Substitution series of a nanobody designed against a YdhG-like domain-containing protein

The target was a YdhG-like domain-containing protein: MAIEHSELMAELSSLNCRTNFTIKKITEYMLPELKEPIYLHGADKDCQLVIRPAYEVFLADLSELEGVKHKEGYFHNNEMTRFPKRVQKSLNGIHYGLAFKFSDKEAVKRFINRLISIINGG

The starting nanobody, numbered sequentially along its chain, was: DVQLVESGGGLVQPGGSLRLSCAASGFTISNYPMGWFRQAPGKEREFIGAIRDRTNRTYYAVSEKGRFTISRDNSKNTLYLQMNSLRPEDTAVYYCAAATVRDTAFGDLIVKFYWGQGTLVTVSS

Modelled complex:
């Protein structure tokens, strides 16, 4: 099963993630009380959260969570402007990150809480 | 100030083994999650695996299962990648990286990689 885009947005709001902008299918959220962005991409049941590539060294911690699936490889999108560019993707590079899909709102909550813990040194 | 220097690359025959080193300066590697990546000619950079800060817990990409081992020697401030059963497809420039979370002057947290310059591994008969 996969969470609906509207449910994912509602859960991010309930976790106090604030939006900065929405352009096309990309919405930039800020983690609660942190200046760390994440991106929501997609629509309907084809939606995902994208985090910085630097979190790749924490993939085990993030992928073990019930209802959380890492989409193997990288997700590329020009609207994720706070993320680094991948040099070999195009002549000018394209911003990229690690994409995750979620089964329900509890999976989103587990993921966000784990990400915050990682950032705080947990 | 922060520097990562990979070494140990070279020419090796298929089926052989090679150990790569990543010497760190300007920080203590046991305090940072560390990872290994590679980039083959004409391909995108590929994650190999990582080791957590302060522990020996490791994680490996599925494609590398069983052939590669990541370790760390804190007394030498050096990260290692042991590669066994090498195949021509393992030919690539290998990079180590440190993930860091830093406070800014405004209390912001930033997660980013510091990269080494890479070491070339060629697997060919």

All structures and binding outcomes were predicted from modelled interfaces, and none was measured.

The first mutant carried Phe113→Tyr in CDR3, where phenylalanine lay against target Pro53, Ala54 and Val57. For predicted binding, the substitution was highly beneficial, and this mutant became the template, the design on which further substitutions were made. Tyrosine kept the Ala54 and Val57 contacts and added a hydrogen bond to the target Ala54 backbone, which probably anchored the ring.

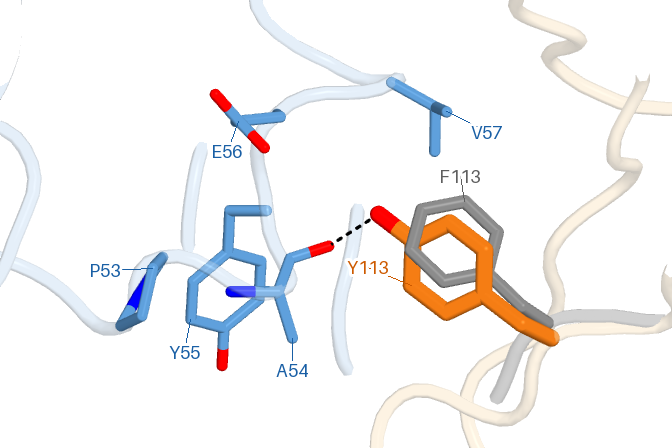
Phe113→Tyr near target Pro53, Ala54 and Val57, with the old binder overlaid on the new pose (old side chain gray, new orange, target blue). In every panel, a dashed line is a polar contact in that particular model; the description keeps to bonds found in a majority of the models.

Val101→Leu and Asp103→Val were combined in CDR3. Val101 had touched target Phe58, Ile118 and Ile119, whereas Asp103 had no stable partner. With both applied, predicted binding went up, and the pair was retained. Leu101 gave up target Ile119, but Val103 reached both that residue and target Leu34, suggesting a benefit from covering more hydrophobic surface.

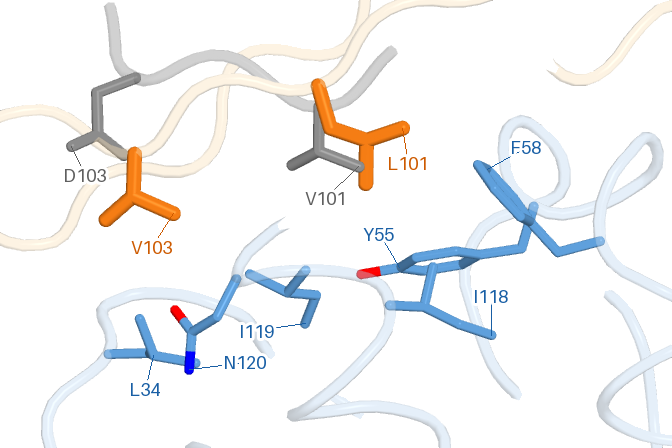
Val101→Leu and Asp103→Val with target Leu34, Phe58, Ile118 and Ile119.

Leu101→Lys replaced the side chain resting on target Phe58 and Ile118. Relative to the template, the mutant was predicted to bind worse and was set aside. Lysine kept both contacts and hydrogen-bonded to the Ile118 backbone, but this probably did not repay the cost of a charge in nonpolar surroundings.

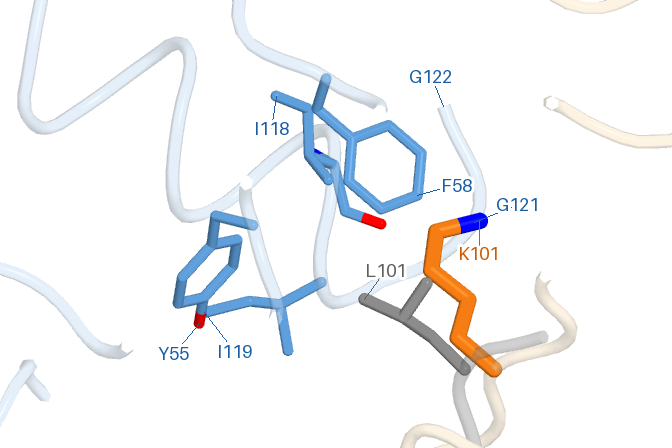
Leu101→Lys beside target Phe58 and Ile118.

Leu101→Val and Tyr113→Phe altered the residues contacting target Phe58 and Ile118, and Ala54 and Val57, respectively. Binding was expected to be much weaker than the template's. Val101 touched target Phe58 and Ile119, while Phe113 retained only target Ala54, without the hydrogen bond. Given the first mutant, the missing hydroxyl was the likelier cause.

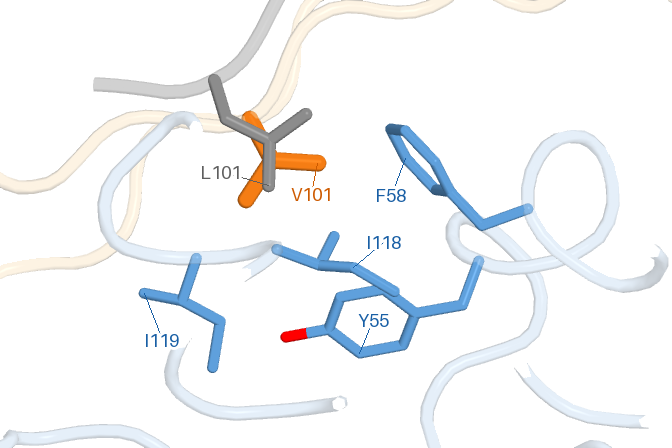
Leu101→Val beside target Phe58, Ile118 and Ile119.

Leu109→Glu changed a CDR3 residue lying against target Glu36, Tyr55 and Ile119. The swap was predicted to leave a far weaker binder. No reliable pose emerged, so new contacts could not be assigned, but a carboxylate would plausibly be repelled by target Glu36 and suit the nonpolar neighbours poorly.

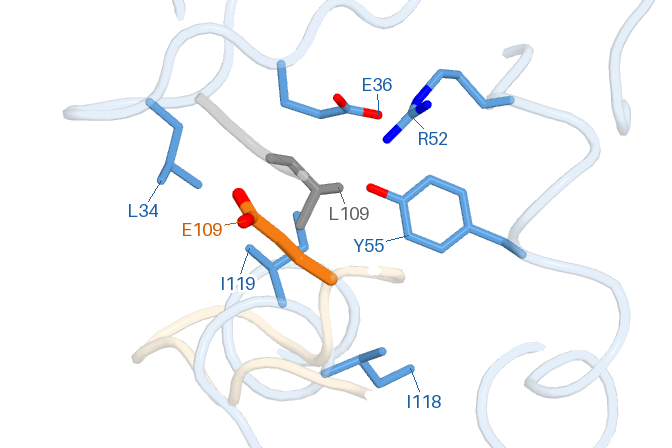
Leu109→Glu overlaid on the template's pose, near target Glu36, Tyr55 and Ile119.

Arg54→Gly in CDR2 accompanied Leu101→Ile and Phe106→Asp in CDR3. Arg54 had grazed target Gly121 and Gly122, Leu101 had contacted target Phe58 and Ile118, and Phe106 had brushed target Lys35. For predicted binding the set was about neutral, and the template stood. Ile101 met target Tyr55, Phe58 and Ile119, apparently an adequate aliphatic replacement, while the other two positions remained peripheral.

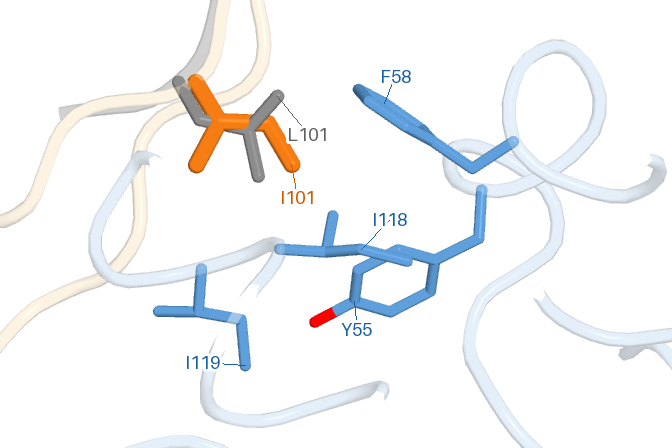
Leu101→Ile among target Tyr55, Phe58 and Ile119.

Leu101→Tyr placed an aromatic ring where leucine met target Phe58 and Ile118. With this substitution, computed binding went down. Tyrosine touched target Tyr55 and Phe58 and hydrogen-bonded to the Ala54 backbone, but left Ile118, and binder Val103 lost target Leu34. The larger ring may have disturbed the loop's fit.

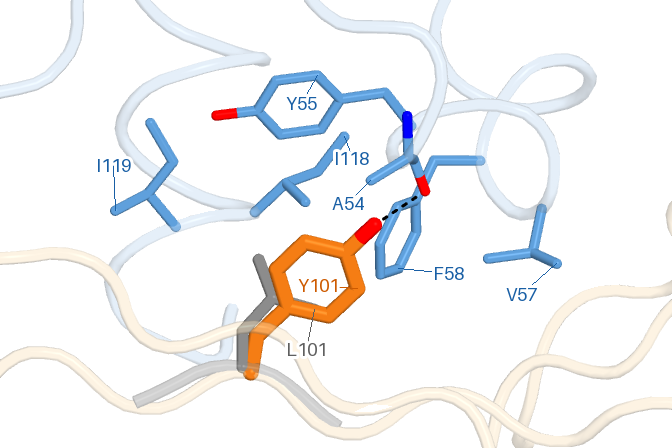
Leu101→Tyr with target Ala54, Tyr55, Phe58 and Ile118.

Pro33→Trp in CDR1 was paired with Arg52→Tyr in CDR2. Pro33 had rested on target Val57 and Phe58, and binder Arg52 had touched target Phe58 and formed a salt bridge with Asp61. Compared with the template, the mutant was predicted to bind far worse. Trp33 kept the same partners, whereas Tyr52 touched target Asp61 without charge pairing. Tryptophan's bulk or a poorly fitting tyrosine could have been responsible.

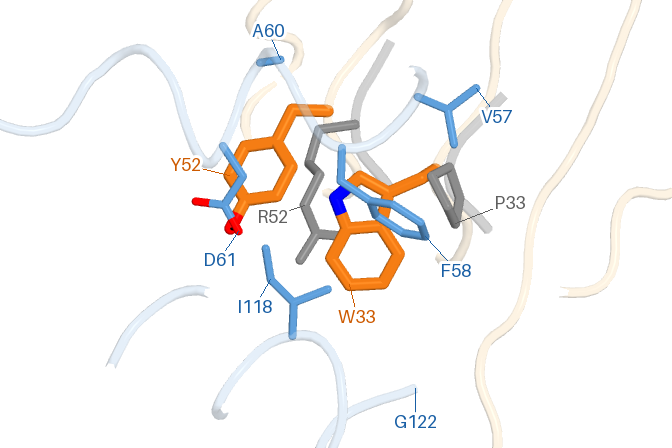
Pro33→Trp and Arg52→Tyr near target Val57, Phe58 and Asp61.

Tyr59→Val, Phe106→Glu and Leu109→Trp were made together. Tyr59 in CDR2 had spanned target Leu59, Ala60, Ser63 and His70, hydrogen-bonding to the histidine. Phe106 had skimmed target Lys35, and Leu109 had met target Glu36, Tyr55 and Ile119. Expected binding was much weaker than the template's. Glu106 and Trp109 gained hydrogen bonds, but Val59 fell short of target Ser63 and His70, and binder Val103 and Gly107 lost their contacts. Either the shortened side chain or a displaced CDR3 could explain the result.

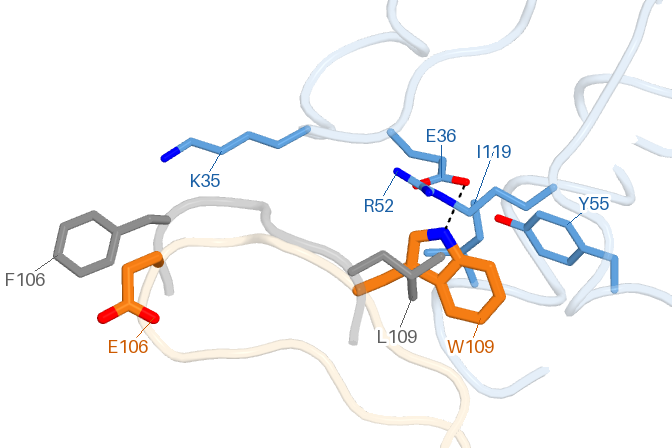
Leu109→Trp and Phe106→Glu with target Lys35, Glu36, Tyr55 and Ile119.

Arg54→His and Tyr59→Leu replaced a marginal contact with the target's terminal glycines and the ring extending to target Ser63 and His70. The exchange left a far weaker binder in the prediction. His54 had no steady partner, and binder Leu59 reached only target Leu59 and Ala60. Since an earlier mutant had tolerated losing Arg54, removal of the tyrosine probably mattered more.

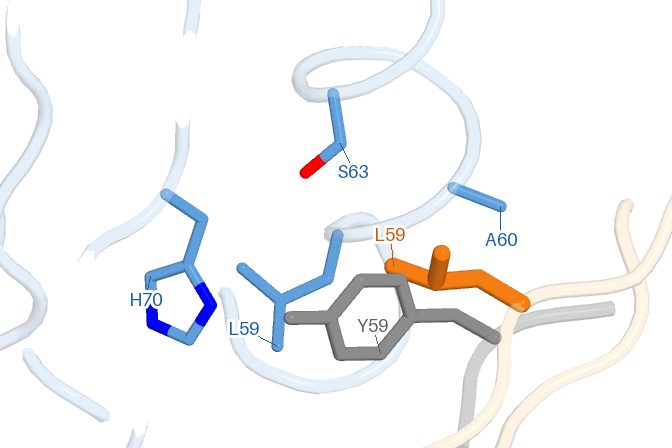
Tyr59→Leu facing target Leu59, Ala60, Ser63 and His70.

Tyr59→Arg, Val103→Asn and Val111→Tyr affected, respectively, the contacts around target His70, with target Leu34 and Ile119, and with target Ala54. For modelled binding, the combination was strongly detrimental. Arg59 kept only target Ala60, and Asn103 scarcely reached the target. These losses probably outweighed a new hydrogen bond from Tyr111 in CDR3 to target Arg52.

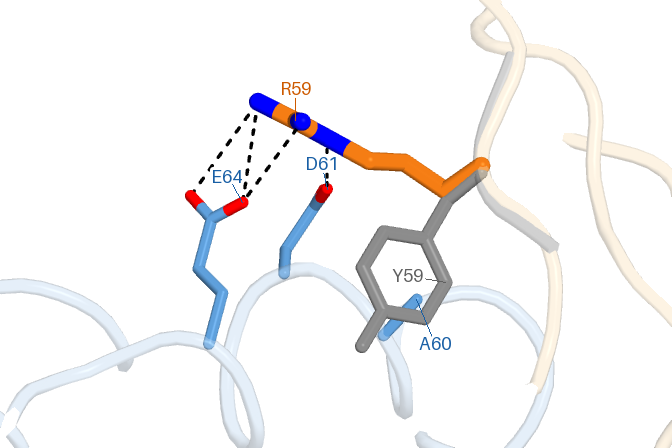
Tyr59→Arg near target Ala60, Asp61 and Glu64, with the old binder overlaid on the new pose.

Leu101→Val and Leu109→Pro replaced leucines touching target Phe58 and Ile118, and Glu36, Tyr55 and Ile119, respectively. When both were applied, predicted binding rose, and the mutant became the template. Val101 contacted target Phe58 and Ile119. Pro109 kept target Glu36 and Ile119 and hydrogen-bonded through its backbone to target Arg52. Proline may have stiffened the loop in a suitable shape, although its effect was not isolated.

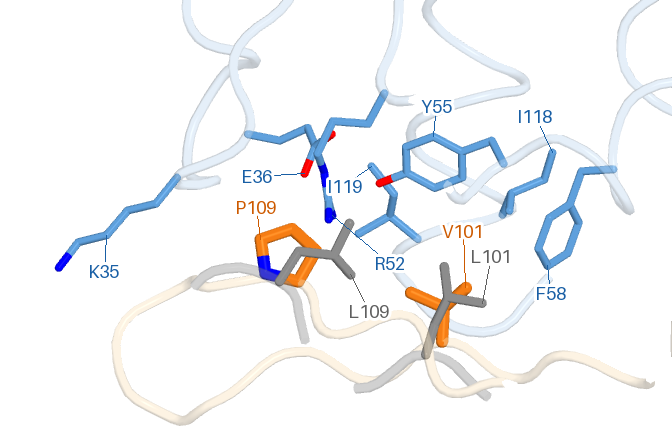
Leu109→Pro and Leu101→Val with target Glu36, Arg52, Phe58 and Ile119.

Pro33→Asn and Arg52→Gly removed the proline on target Val57 and Phe58 and an arginine now paired with target Asp61 and Glu64. Relative to the template, predicted binding was about the same, and neither was kept. Asn33 preserved proline's contacts and hydrogen-bonded to target Asp61 and the Val57 backbone. These bonds, with relief from repulsion by target Arg114, may have offset the lost salt bridges.

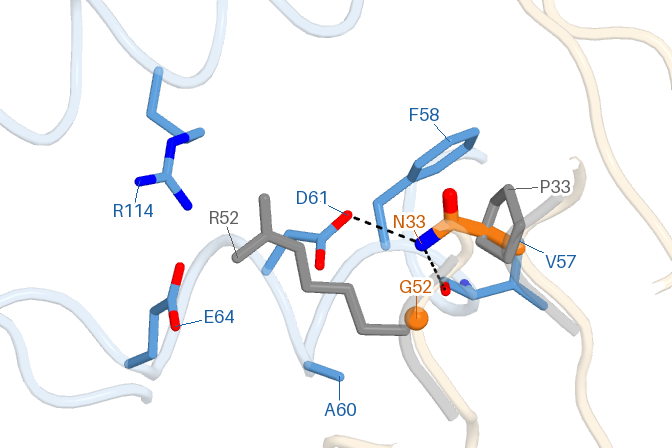
Pro33→Asn and Arg52→Gly near target Val57, Asp61, Glu64 and Arg114.

Arg57→Lys and Tyr59→Asn changed the CDR2 residues that formed a salt bridge with target Glu64 and a hydrogen bond with target His70. Binding was expected to be weaker than the template's. Lys57 paired with target Asp61 and Glu64, but Asn59 lost target Ser63 and His70, again suggesting that tyrosine's reach mattered.

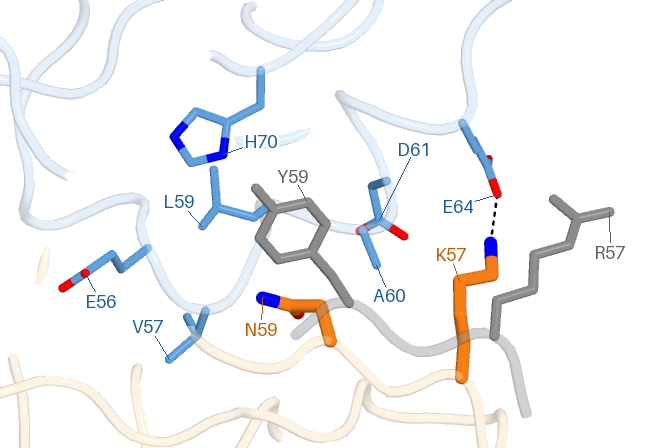
Tyr59→Asn and Arg57→Lys with target Ala60, Asp61, Glu64 and His70.

Arg52→Lys, Asp53→Arg and Asp108→Ser were introduced together. Binder Arg52 had bridged target Asp61 and Glu64, Asp53 had sat near the like-charged target Asp61, and Asp108 had touched target Lys35. The swaps gave a stronger predicted binder, which became the template. Lys52 kept both salt bridges, Arg53 hydrogen-bonded to the target Gly122 backbone, and Ser108 only grazed target Lys35. A more positive CDR2 probably suited the acidic target helix, though no single substitution could be credited.

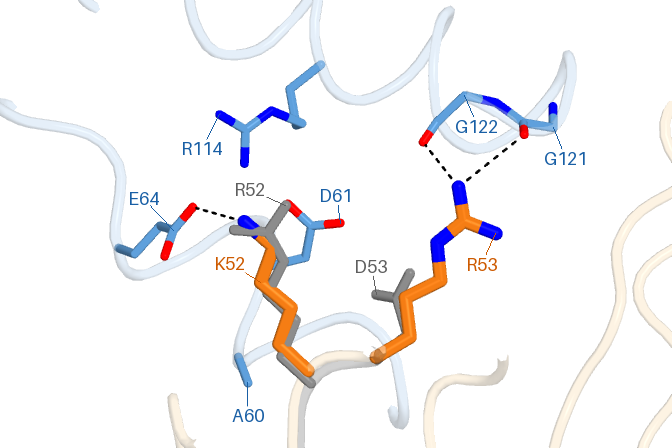
Arg52→Lys and Asp53→Arg near target Asp61, Glu64 and Gly122.

Phe106→Asp alone replaced a residue in glancing contact with target Lys35. In terms of predicted binding it was roughly neutral, and it was not adopted. Aspartate formed a salt bridge with that lysine, perhaps too exposed to water to contribute much.

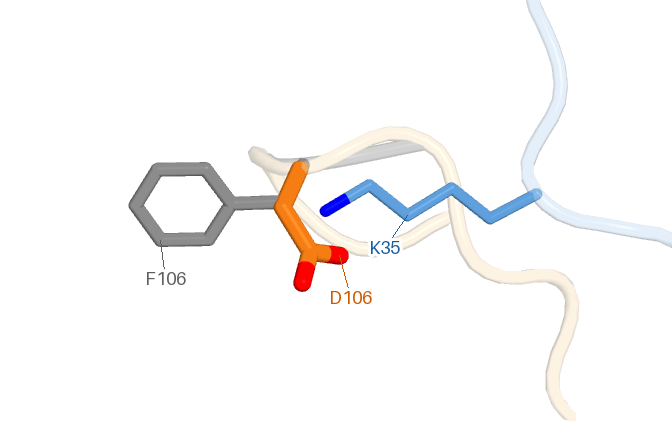
Phe106→Asp beside target Lys35.

Arg57→Tyr replaced a salt-bridge partner of target Glu64. With it applied, computed binding stayed essentially flat, and the template was kept. Tyrosine lay against target Ala60, Ser63 and Glu64 and hydrogen-bonded to the Ser63 backbone, apparently an even trade for the charge pair.

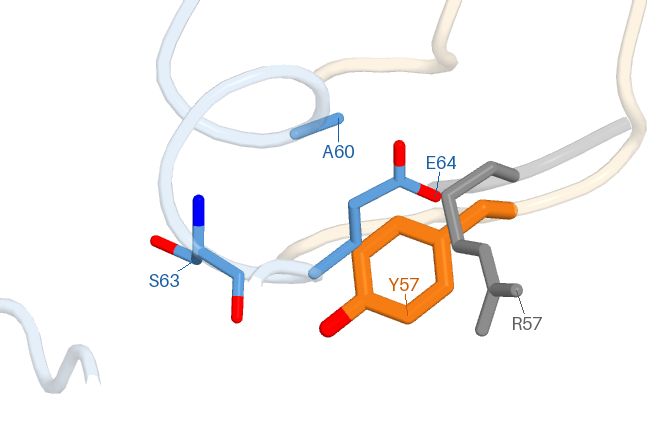
Arg57→Tyr against target Ala60, Ser63 and Glu64.

The best design overall carried Arg52→Lys, Asp53→Arg, Asp103→Val, Asp108→Ser, Leu109→Pro and Phe113→Tyr, had a confidently modelled interface, and was predicted to bind far better than the starting nanobody: DVQLVESGGGLVQPGGSLRLSCAASGFTISNYPMGWFRQAPGKEREFIGAIKRRTNRTYYAVSEKGRFTISRDNSKNTLYLQMNSLRPEDTAVYYCAAATVRVTAFGSPIVKYYWGQGTLVTVSS

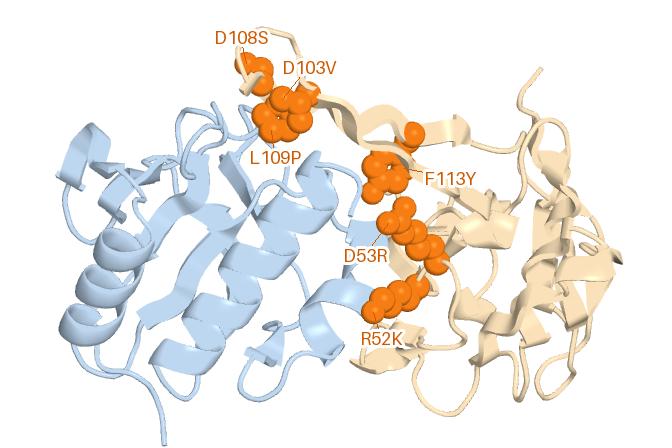
The whole final complex, with the target pale blue, the binder pale orange and side chains differing from the start as orange spheres.

Taken together, the predictions favored tyrosines at binder positions 113 and 59, one hydrogen-bonded to the target backbone at Ala54 and Val57, the other reaching target Ser63 and His70. In CDR3 they favored aliphatic residues at 101 and 103 over target Leu34, Phe58 and Ile119, with proline at 109 beside target Glu36 and Arg52. In CDR2 they favored positive charge near target Asp61 and Glu64, although individual salt bridges could be traded for other contacts. They disfavored lysine or tyrosine at 101, glutamate at 109, phenylalanine at 113 and the pairing of Trp33 with Tyr52, as well as every combination that removed Tyr59.